The target is a DUF2591 domain-containing protein from Ruminococcus.

Target sequence: MLDTIRKLIDDMSKEYGEDFIWWDSSAFGFSSESIARFVNELKIELGPDDPFAADEIIMAAKCDANDDVLFYSPKLSELRIYHLTWSHCREKEGFPTCVRFESAESAATYIKQNFEEDYL

Starting binder: SIRQRIERLKGLLVRHAADLAALAVKEAEYAGLFEEARSGNEPDAPALEDRLGSIRFYIEVLGQSQSRTEQRLAAAEEELARNGN

Predicted starting complex, target first:
């Protein structure tokens, strides 16, 4: 799932060139420290009891145009785009808001449609 | 159209500037709170320092996003000039 979504994001990056606004965290040189800061922020905002935050979370990509970050949970086999608040505190129920995907293809379709409608 | 893309990129730069300005206000606020807590040996000083570090990290991230958006706008404007549109 993770390798597939990263490939699909890279394919979109090649299709749209410099206009594309999503950055694959593995391909565009996010440091391991930067990735850890994004993951840590999500864990803080979700709190320790949230099932998505309970185990390993992998940052897959970052939107350059807003606060959206794509994460992967190997345990849940799920991709989520979270709209981080950067409050650095446990958020109230329902926040940070997210969109959930059970496949790389559905996440890629969402990213492509959102980019074409709002940023292209 | 290239003109529509230029307008969208200009709008995004306005948003980047507004977000960075808001983060700068928060950074100044938390820098002050941290300095007070540190000077007073308050138990919340480490948490304030961590929050301040988080704000500063995201300012750097958004600054990089702003720089990339500026580059995209420059490229789009060059394309427009080259095509006579």
């Amino acid at each position: 799932m993770l390798d597939t979504i990263r490939k699909l994001i890279d394919d979109m990056s090649k299709e749209y060139g410099e206009d594309f606004i999503w950055w694959d965290s593995s391909a565009f040189g996010f440091s391991s420290e930067s990735i850890a800061r994004f993951v840590n922020e999500l864990k803080i905002e979700l709190g320790p009891d949230d099932p998505f935050a309970a185990d390993e979370i992998i940052m897959a990509a970052k939107c350059d145009a807003n606060d959206d970050v794509l994460f992967y949970s190997p345990k849940l086999s799920e991709l989520r785009i979270y709209h981080l608040t950067w409050s650095h505190c446990r958020e109230k129920e329902g926040f940070p808001t997210c969109v959930r995907f059970e496949s790389a293809e559905s996440a890629a379709t969402y990213i492509k449609q959102n980019f074409e409608e709002d940023y292209l | 159209s290239i003109r529509q893309r230029i307008e969208r990129l200009k709008g995004l730069l306005v948003r980047h500037a507004a977000d960075l300005a808001a983060l700068a206000v928060k950074e100044a606020e938390y820098a002050g709170l941290f300095e007070e807590a540190r000077s007073g040996n308050e138990p919340d000083a480490p948490a304030l320092e961590d929050r301040l570090g988080s704000i500063r990290f995201y300012i750097e991230v958004l600054g990089q996003s702003q720089s990339r958006t500026e580059q995209r706008l420059a490229a789009a404007e060059e394309e427009l000039a080259r095509n006579g549109n």

Every structure and binding outcome described here is a computational prediction, not a measurement.

What happens to binding if the starting binder, our parent, takes the mutations R8H and R15L?

Result: Predicted binding weakens. In the binder's first helix, R8 hydrogen-bonds to the backbone of target L120, whereas the shorter histidine bonds to D118's backbone and leaves L120. Binder position 15 loses only a glancing contact, making R8H the likelier cause. The parent stays until a candidate beats it.

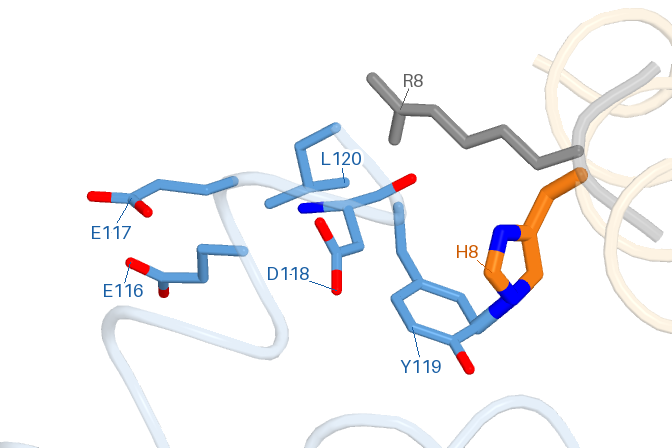
R8H near target D118, Y119 and L120, with the old side chain gray, the new one orange and the target blue. In every panel, a dashed line is a polar contact in that particular model; the description keeps to bonds found in a majority of the models.

How do L12A and R72A rate as modifications?

Result: Harmful, the prediction suggests. Binder L12 rests against target A65, while R72, in the second helix, forms a salt bridge with target D64 and hydrogen bonds to the E18 and F20 backbones. Neither alanine keeps a stable contact, and either loss could matter.

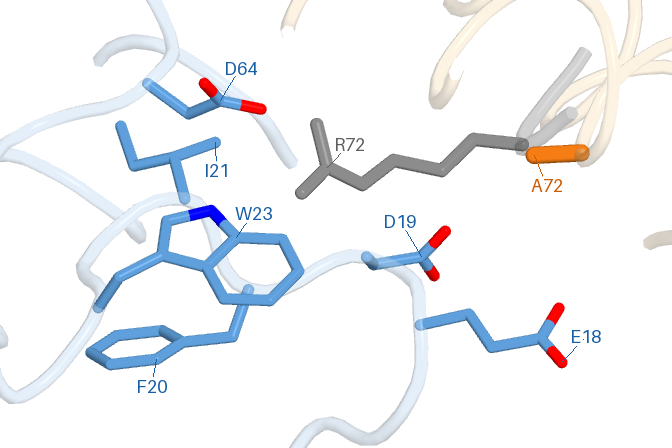
R72A near target E18, F20 and D64.

Does the binder attach better after R8Y and Y58H?

Result: No, it is predicted to attach about as before. Binder Y8 lies against target D118 and Y119 but loses L120. In the second helix, H58 preserves tyrosine's hydrogen bond to target D67 and its contact with W86. The mutations could be individually neutral or offset each other.

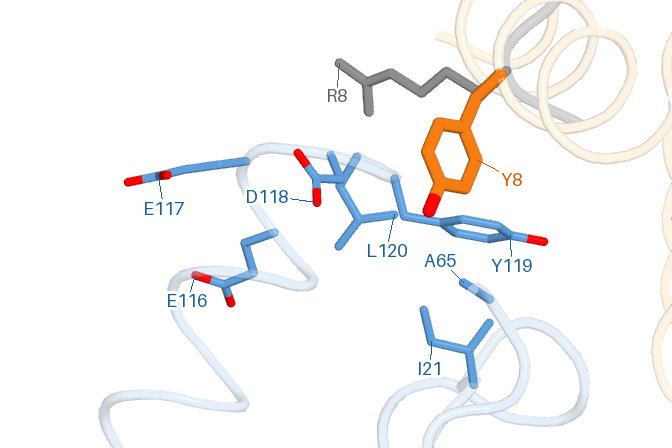
R8Y near target D118, Y119 and L120.

Does the R72K candidate retain, exceed or fall short of the parent's binding?

Result: It retains it in the prediction. Lysine keeps the hydrogen bond to target E18's backbone but loses the F20 bond and the D64 salt bridge, so those two appear dispensable.

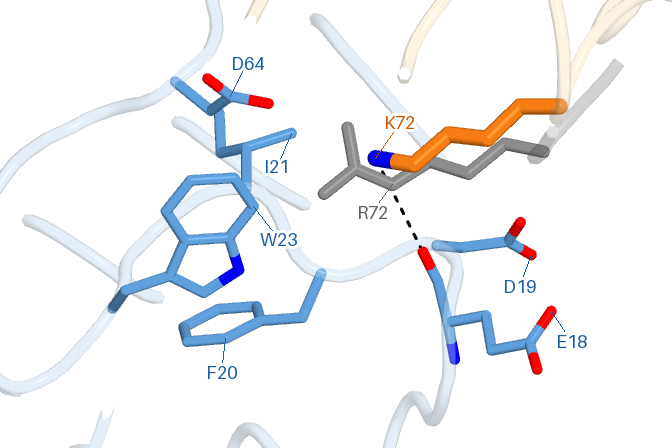
R72K near target E18, F20 and D64.

What happens to binding if we go with L12Q and R51V?

Result: Predicted binding is roughly unchanged. Binder Q12 only grazes target A65 and Y119, while V51, in the second helix, still meets target H88. Binder D50 loses its hold on H88, apparently at little cost.

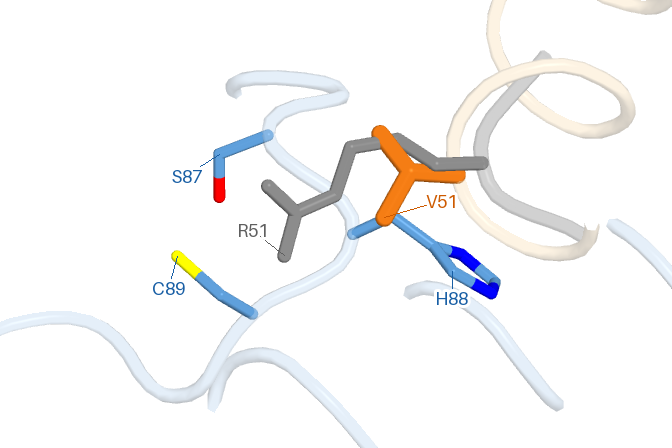
R51V near target S87, H88 and C89.

How does Y58V rate as a modification?

Result: Neutral, by the prediction. Valine gives up the hydrogen bond to target D67 but still rests against W86. Neither that bond nor an aromatic ring seems essential here.

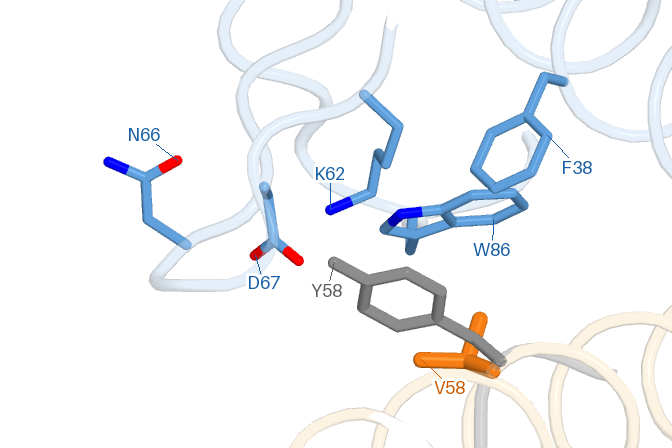
Y58V near target D67 and W86.

Does the binder attach better after S54R?

Result: No, predicted attachment is far worse. The small S54, in the binder's second helix, hydrogen-bonds to target E41 and H88. With arginine, no reliable bound arrangement emerges. Crowding is plausible, though there are no contacts to confirm it.

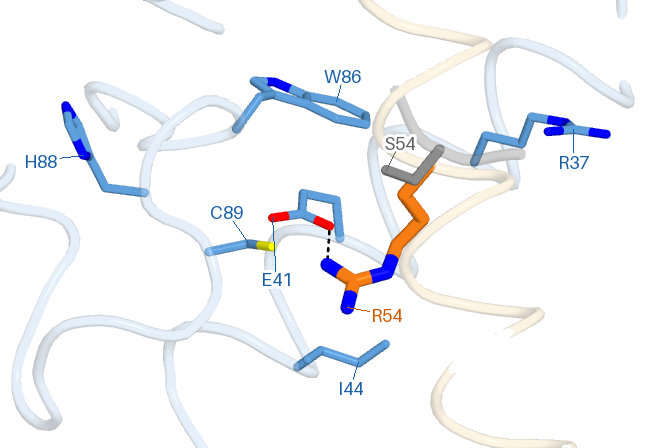
S54R near target R37, E41 and H88.

How does a candidate with S54K and R72K measure up to the parent?

Result: Its computed binding falls far short. Again the binder cannot be placed with confidence. Since R72K alone is tolerated, suspicion falls on S54K, another long, positive replacement for serine.

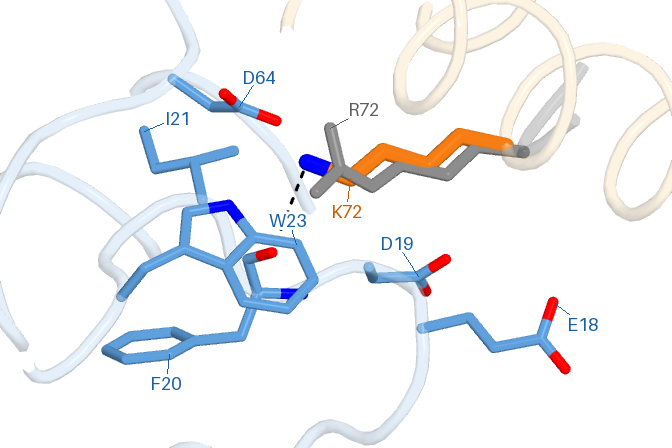
R72K beside target E18, F20 and D64.

What happens to binding with R8E?

Result: It is predicted to weaken. Glutamate merely brushes target D118, Y119 and L120, losing arginine's packing and backbone hydrogen bond. This end of the target is acidic, so a negative side chain probably suits it poorly.

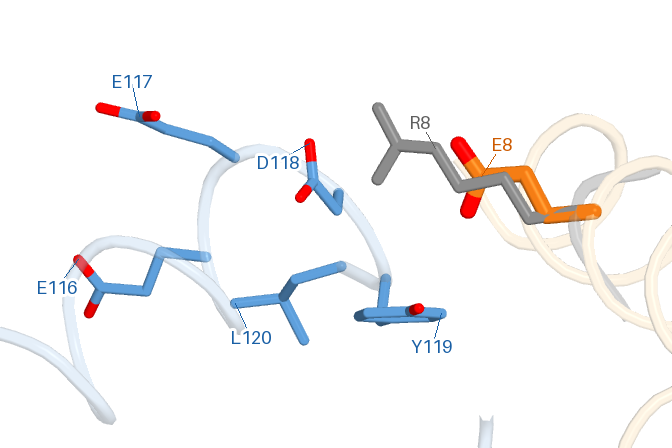
R8E near target residues E116 to L120.

How would you rate F57M?

Result: Most likely neutral for predicted binding. Midway along the binder's second helix, methionine touches the same target residues as phenylalanine: S34, R37, F38 and W86. A flexible hydrophobic chain seems able to replace the ring. Nearby, binder D50 gains a salt bridge with target R37, while binder S54 loses contact with target H88.

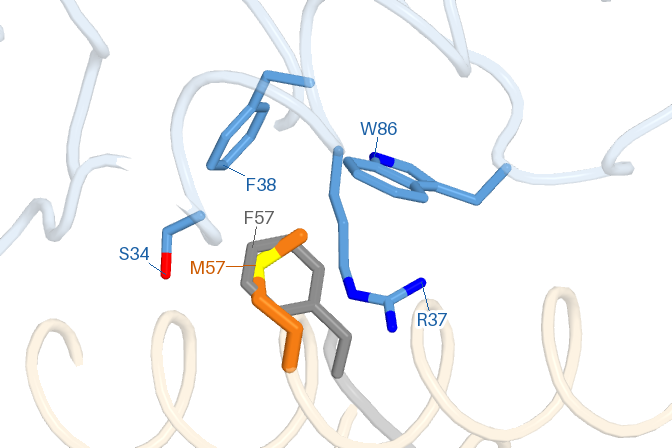
F57M among target S34, R37, F38 and W86.

Is attachment better after R8L and F57V?

Result: No, the binder is predicted to attach less well. Binder L8 keeps target Y119 but loses L120, and the short V57 no longer reaches target W86. Both shrink their footprint, so neither can be blamed alone.

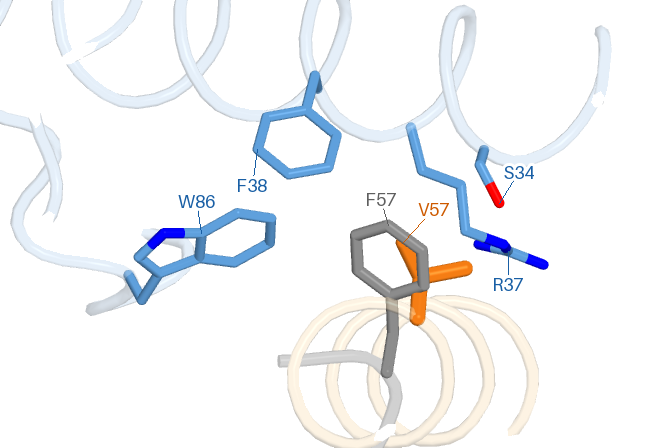
F57V among target S34, R37, F38 and W86.

Does a candidate with R5E and S65V retain, exceed or fall short of the parent's binding?

Result: It is predicted to fall far short. In the first helix, R5's salt bridge with target D19 gives way to two neighboring negative charges. In the second, V65 touches target D64 but cannot make serine's hydrogen bond. Both mutations plausibly suit these acidic partners badly, and hydrogen bonds to target L120 and H88 also disappear.

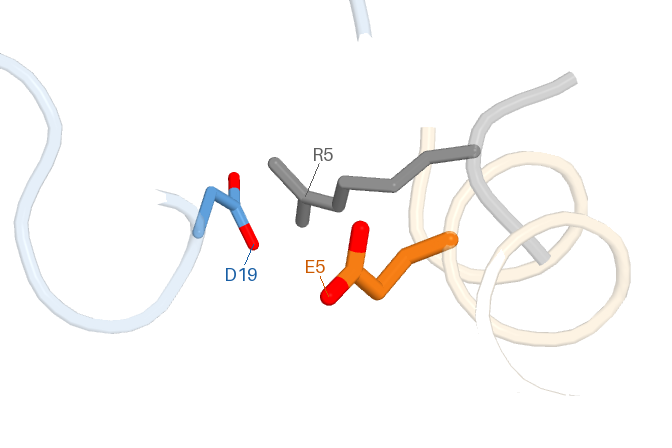
R5E near target D19.

What happens if we go with R51Y and Y58F?

Result: Predicted binding gets much weaker. In the parent, these positions touch target H88, D67 and W86. The candidate has no dependable bound structure, so contacts cannot explain the drop.

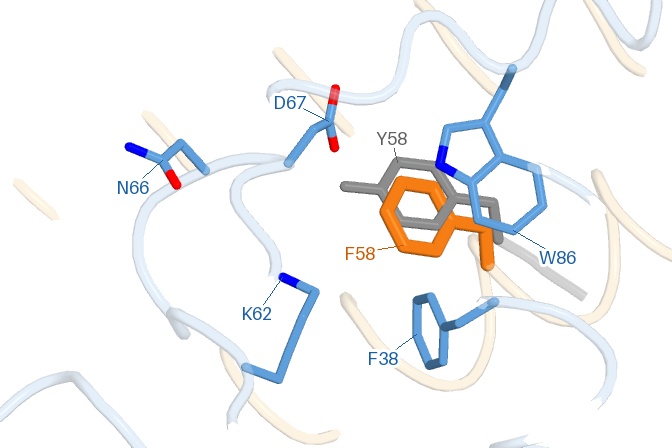
Y58F near target D67 and W86.

How do Y58F and S65E rate together?

Result: Harmful, by the prediction. Binder F58 still lies against target D67 and W86 but lacks the hydroxyl that bonds to D67. Binder E65 trades a hydrogen bond to target D64 for a salt bridge with K62. Its negative charge beside D64 may be costly, although the two mutations are not separated.

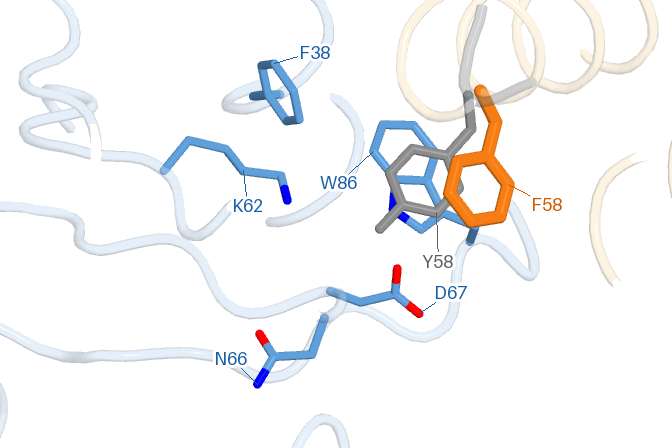
Y58F near target K62, D67 and W86.

Does the binder attach better with R51Y alone?

Result: No, computed attachment is about as before. Tyrosine keeps the contact with target H88 and adds S87. The earlier large drop therefore seems to come from Y58F or from the pairing.

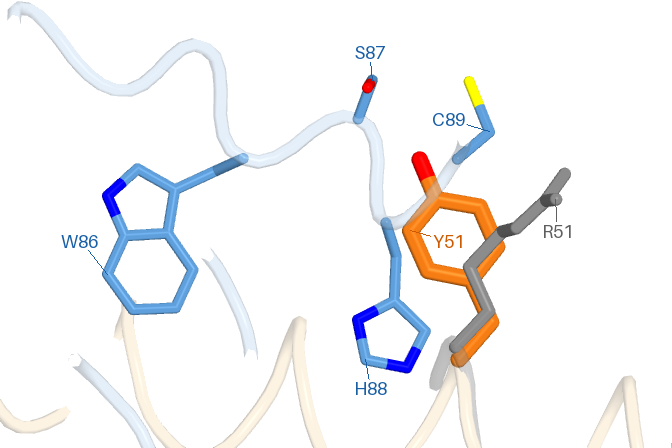
R51Y near target S87 and H88.

Does a candidate with R15F and F57Y retain, exceed or fall short of the parent's binding?

Result: Its predicted binding falls far short. Binder F15, like arginine, only skims target A65, while Y57 keeps phenylalanine's contacts and adds a hydrogen bond to target S34. Elsewhere, bonds to target L120 and H88 vanish, and the binder's own D19 approaches the like-charged target D67. A shifted fit may be responsible, but neither mutation can be singled out.

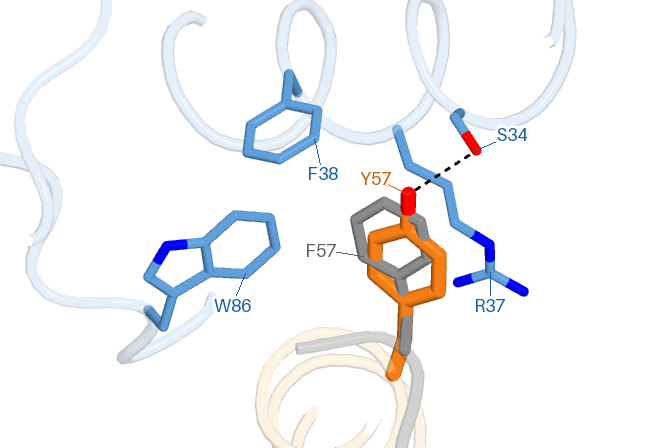
F57Y among target S34, R37, F38 and W86.

What happens to binding if we go with Y58H alone?

Result: It improves in the prediction, and this candidate becomes the parent. Histidine keeps the hydrogen bond to target D67 and the packing against W86, but no longer presses on D67. No new contact explains the gain, though a compact polar ring may fit better beside the aspartate. In hindsight, R8Y probably cancels this benefit when the two are combined.

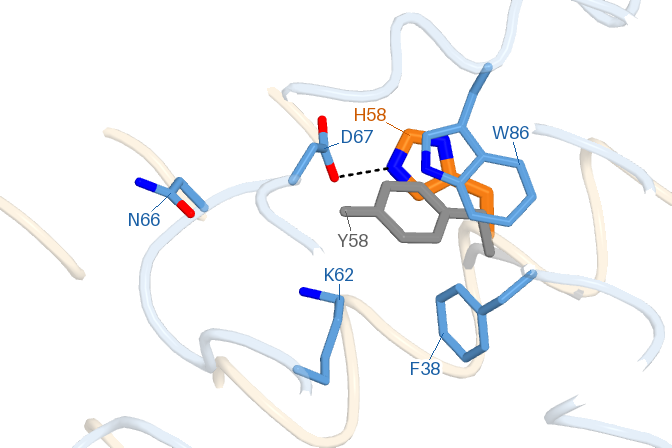
Y58H near target D67 and W86.

How do H16F and S54A rate as modifications to the new parent?

Result: Beneficial, by the prediction, and both are kept. In the binder's first helix, F16 settles against target A65, which histidine hardly reaches. Binder A54 gives up serine's hydrogen bond to target H88 but stays in contact. Binder R8 also gains a bond to target E117's backbone, and binder L12 meets target Y119. Better hydrophobic packing may explain the gain, though either mutation could be its source.

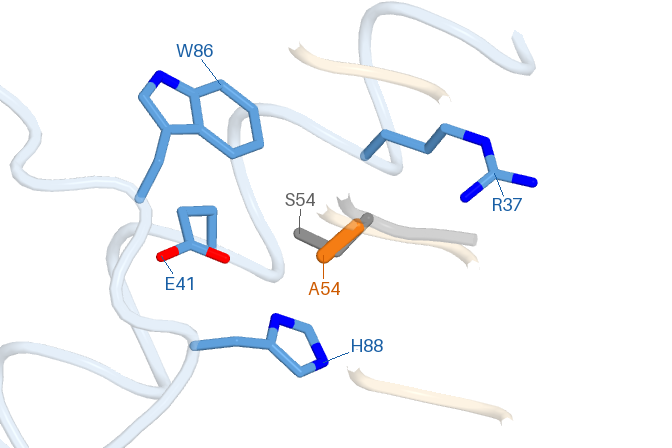
S54A near target E41, W86 and H88.

The best design overall carries H16F, S54A and Y58H. It is predicted to bind better than the starting binder, and its interface is modelled with confidence.

Final binder: SIRQRIERLKGLLVRFAADLAALAVKEAEYAGLFEEARSGNEPDAPALEDRLGAIRFHIEVLGQSQSRTEQRLAAAEEELARNGN

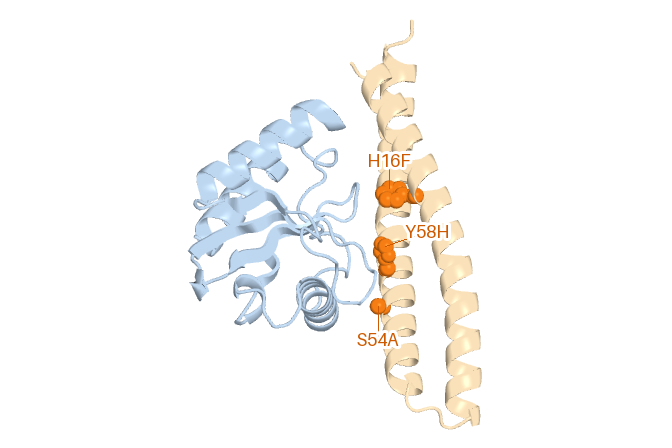
The final complex, with the target pale blue, the binder pale orange and the side chains from H16F, S54A and Y58H as orange spheres.

The predictions favor a binder whose second helix carries most of the interface. Position 57 suits phenylalanine or methionine, reaching target F38 and W86, with binder V61 alongside. Position 58 does best with histidine beside target D67, and position 54 with a small side chain, serine or alanine, against target H88. Position 51 is more permissive.

Around this core, the target's acidic surface appears to prefer arginine at binder positions 5 and 8, arginine or lysine at 72, and serine at 65, which joins binder R68 in engaging target D64. Hydrophobic residues at binder positions 12 and 16 cover target A65. The predictions argue against long positive side chains at 54 and glutamate at 8. Glutamate at 5 or 65, valine or tyrosine at 57 and phenylalanine at 58 also look risky, though each appears only alongside another mutation.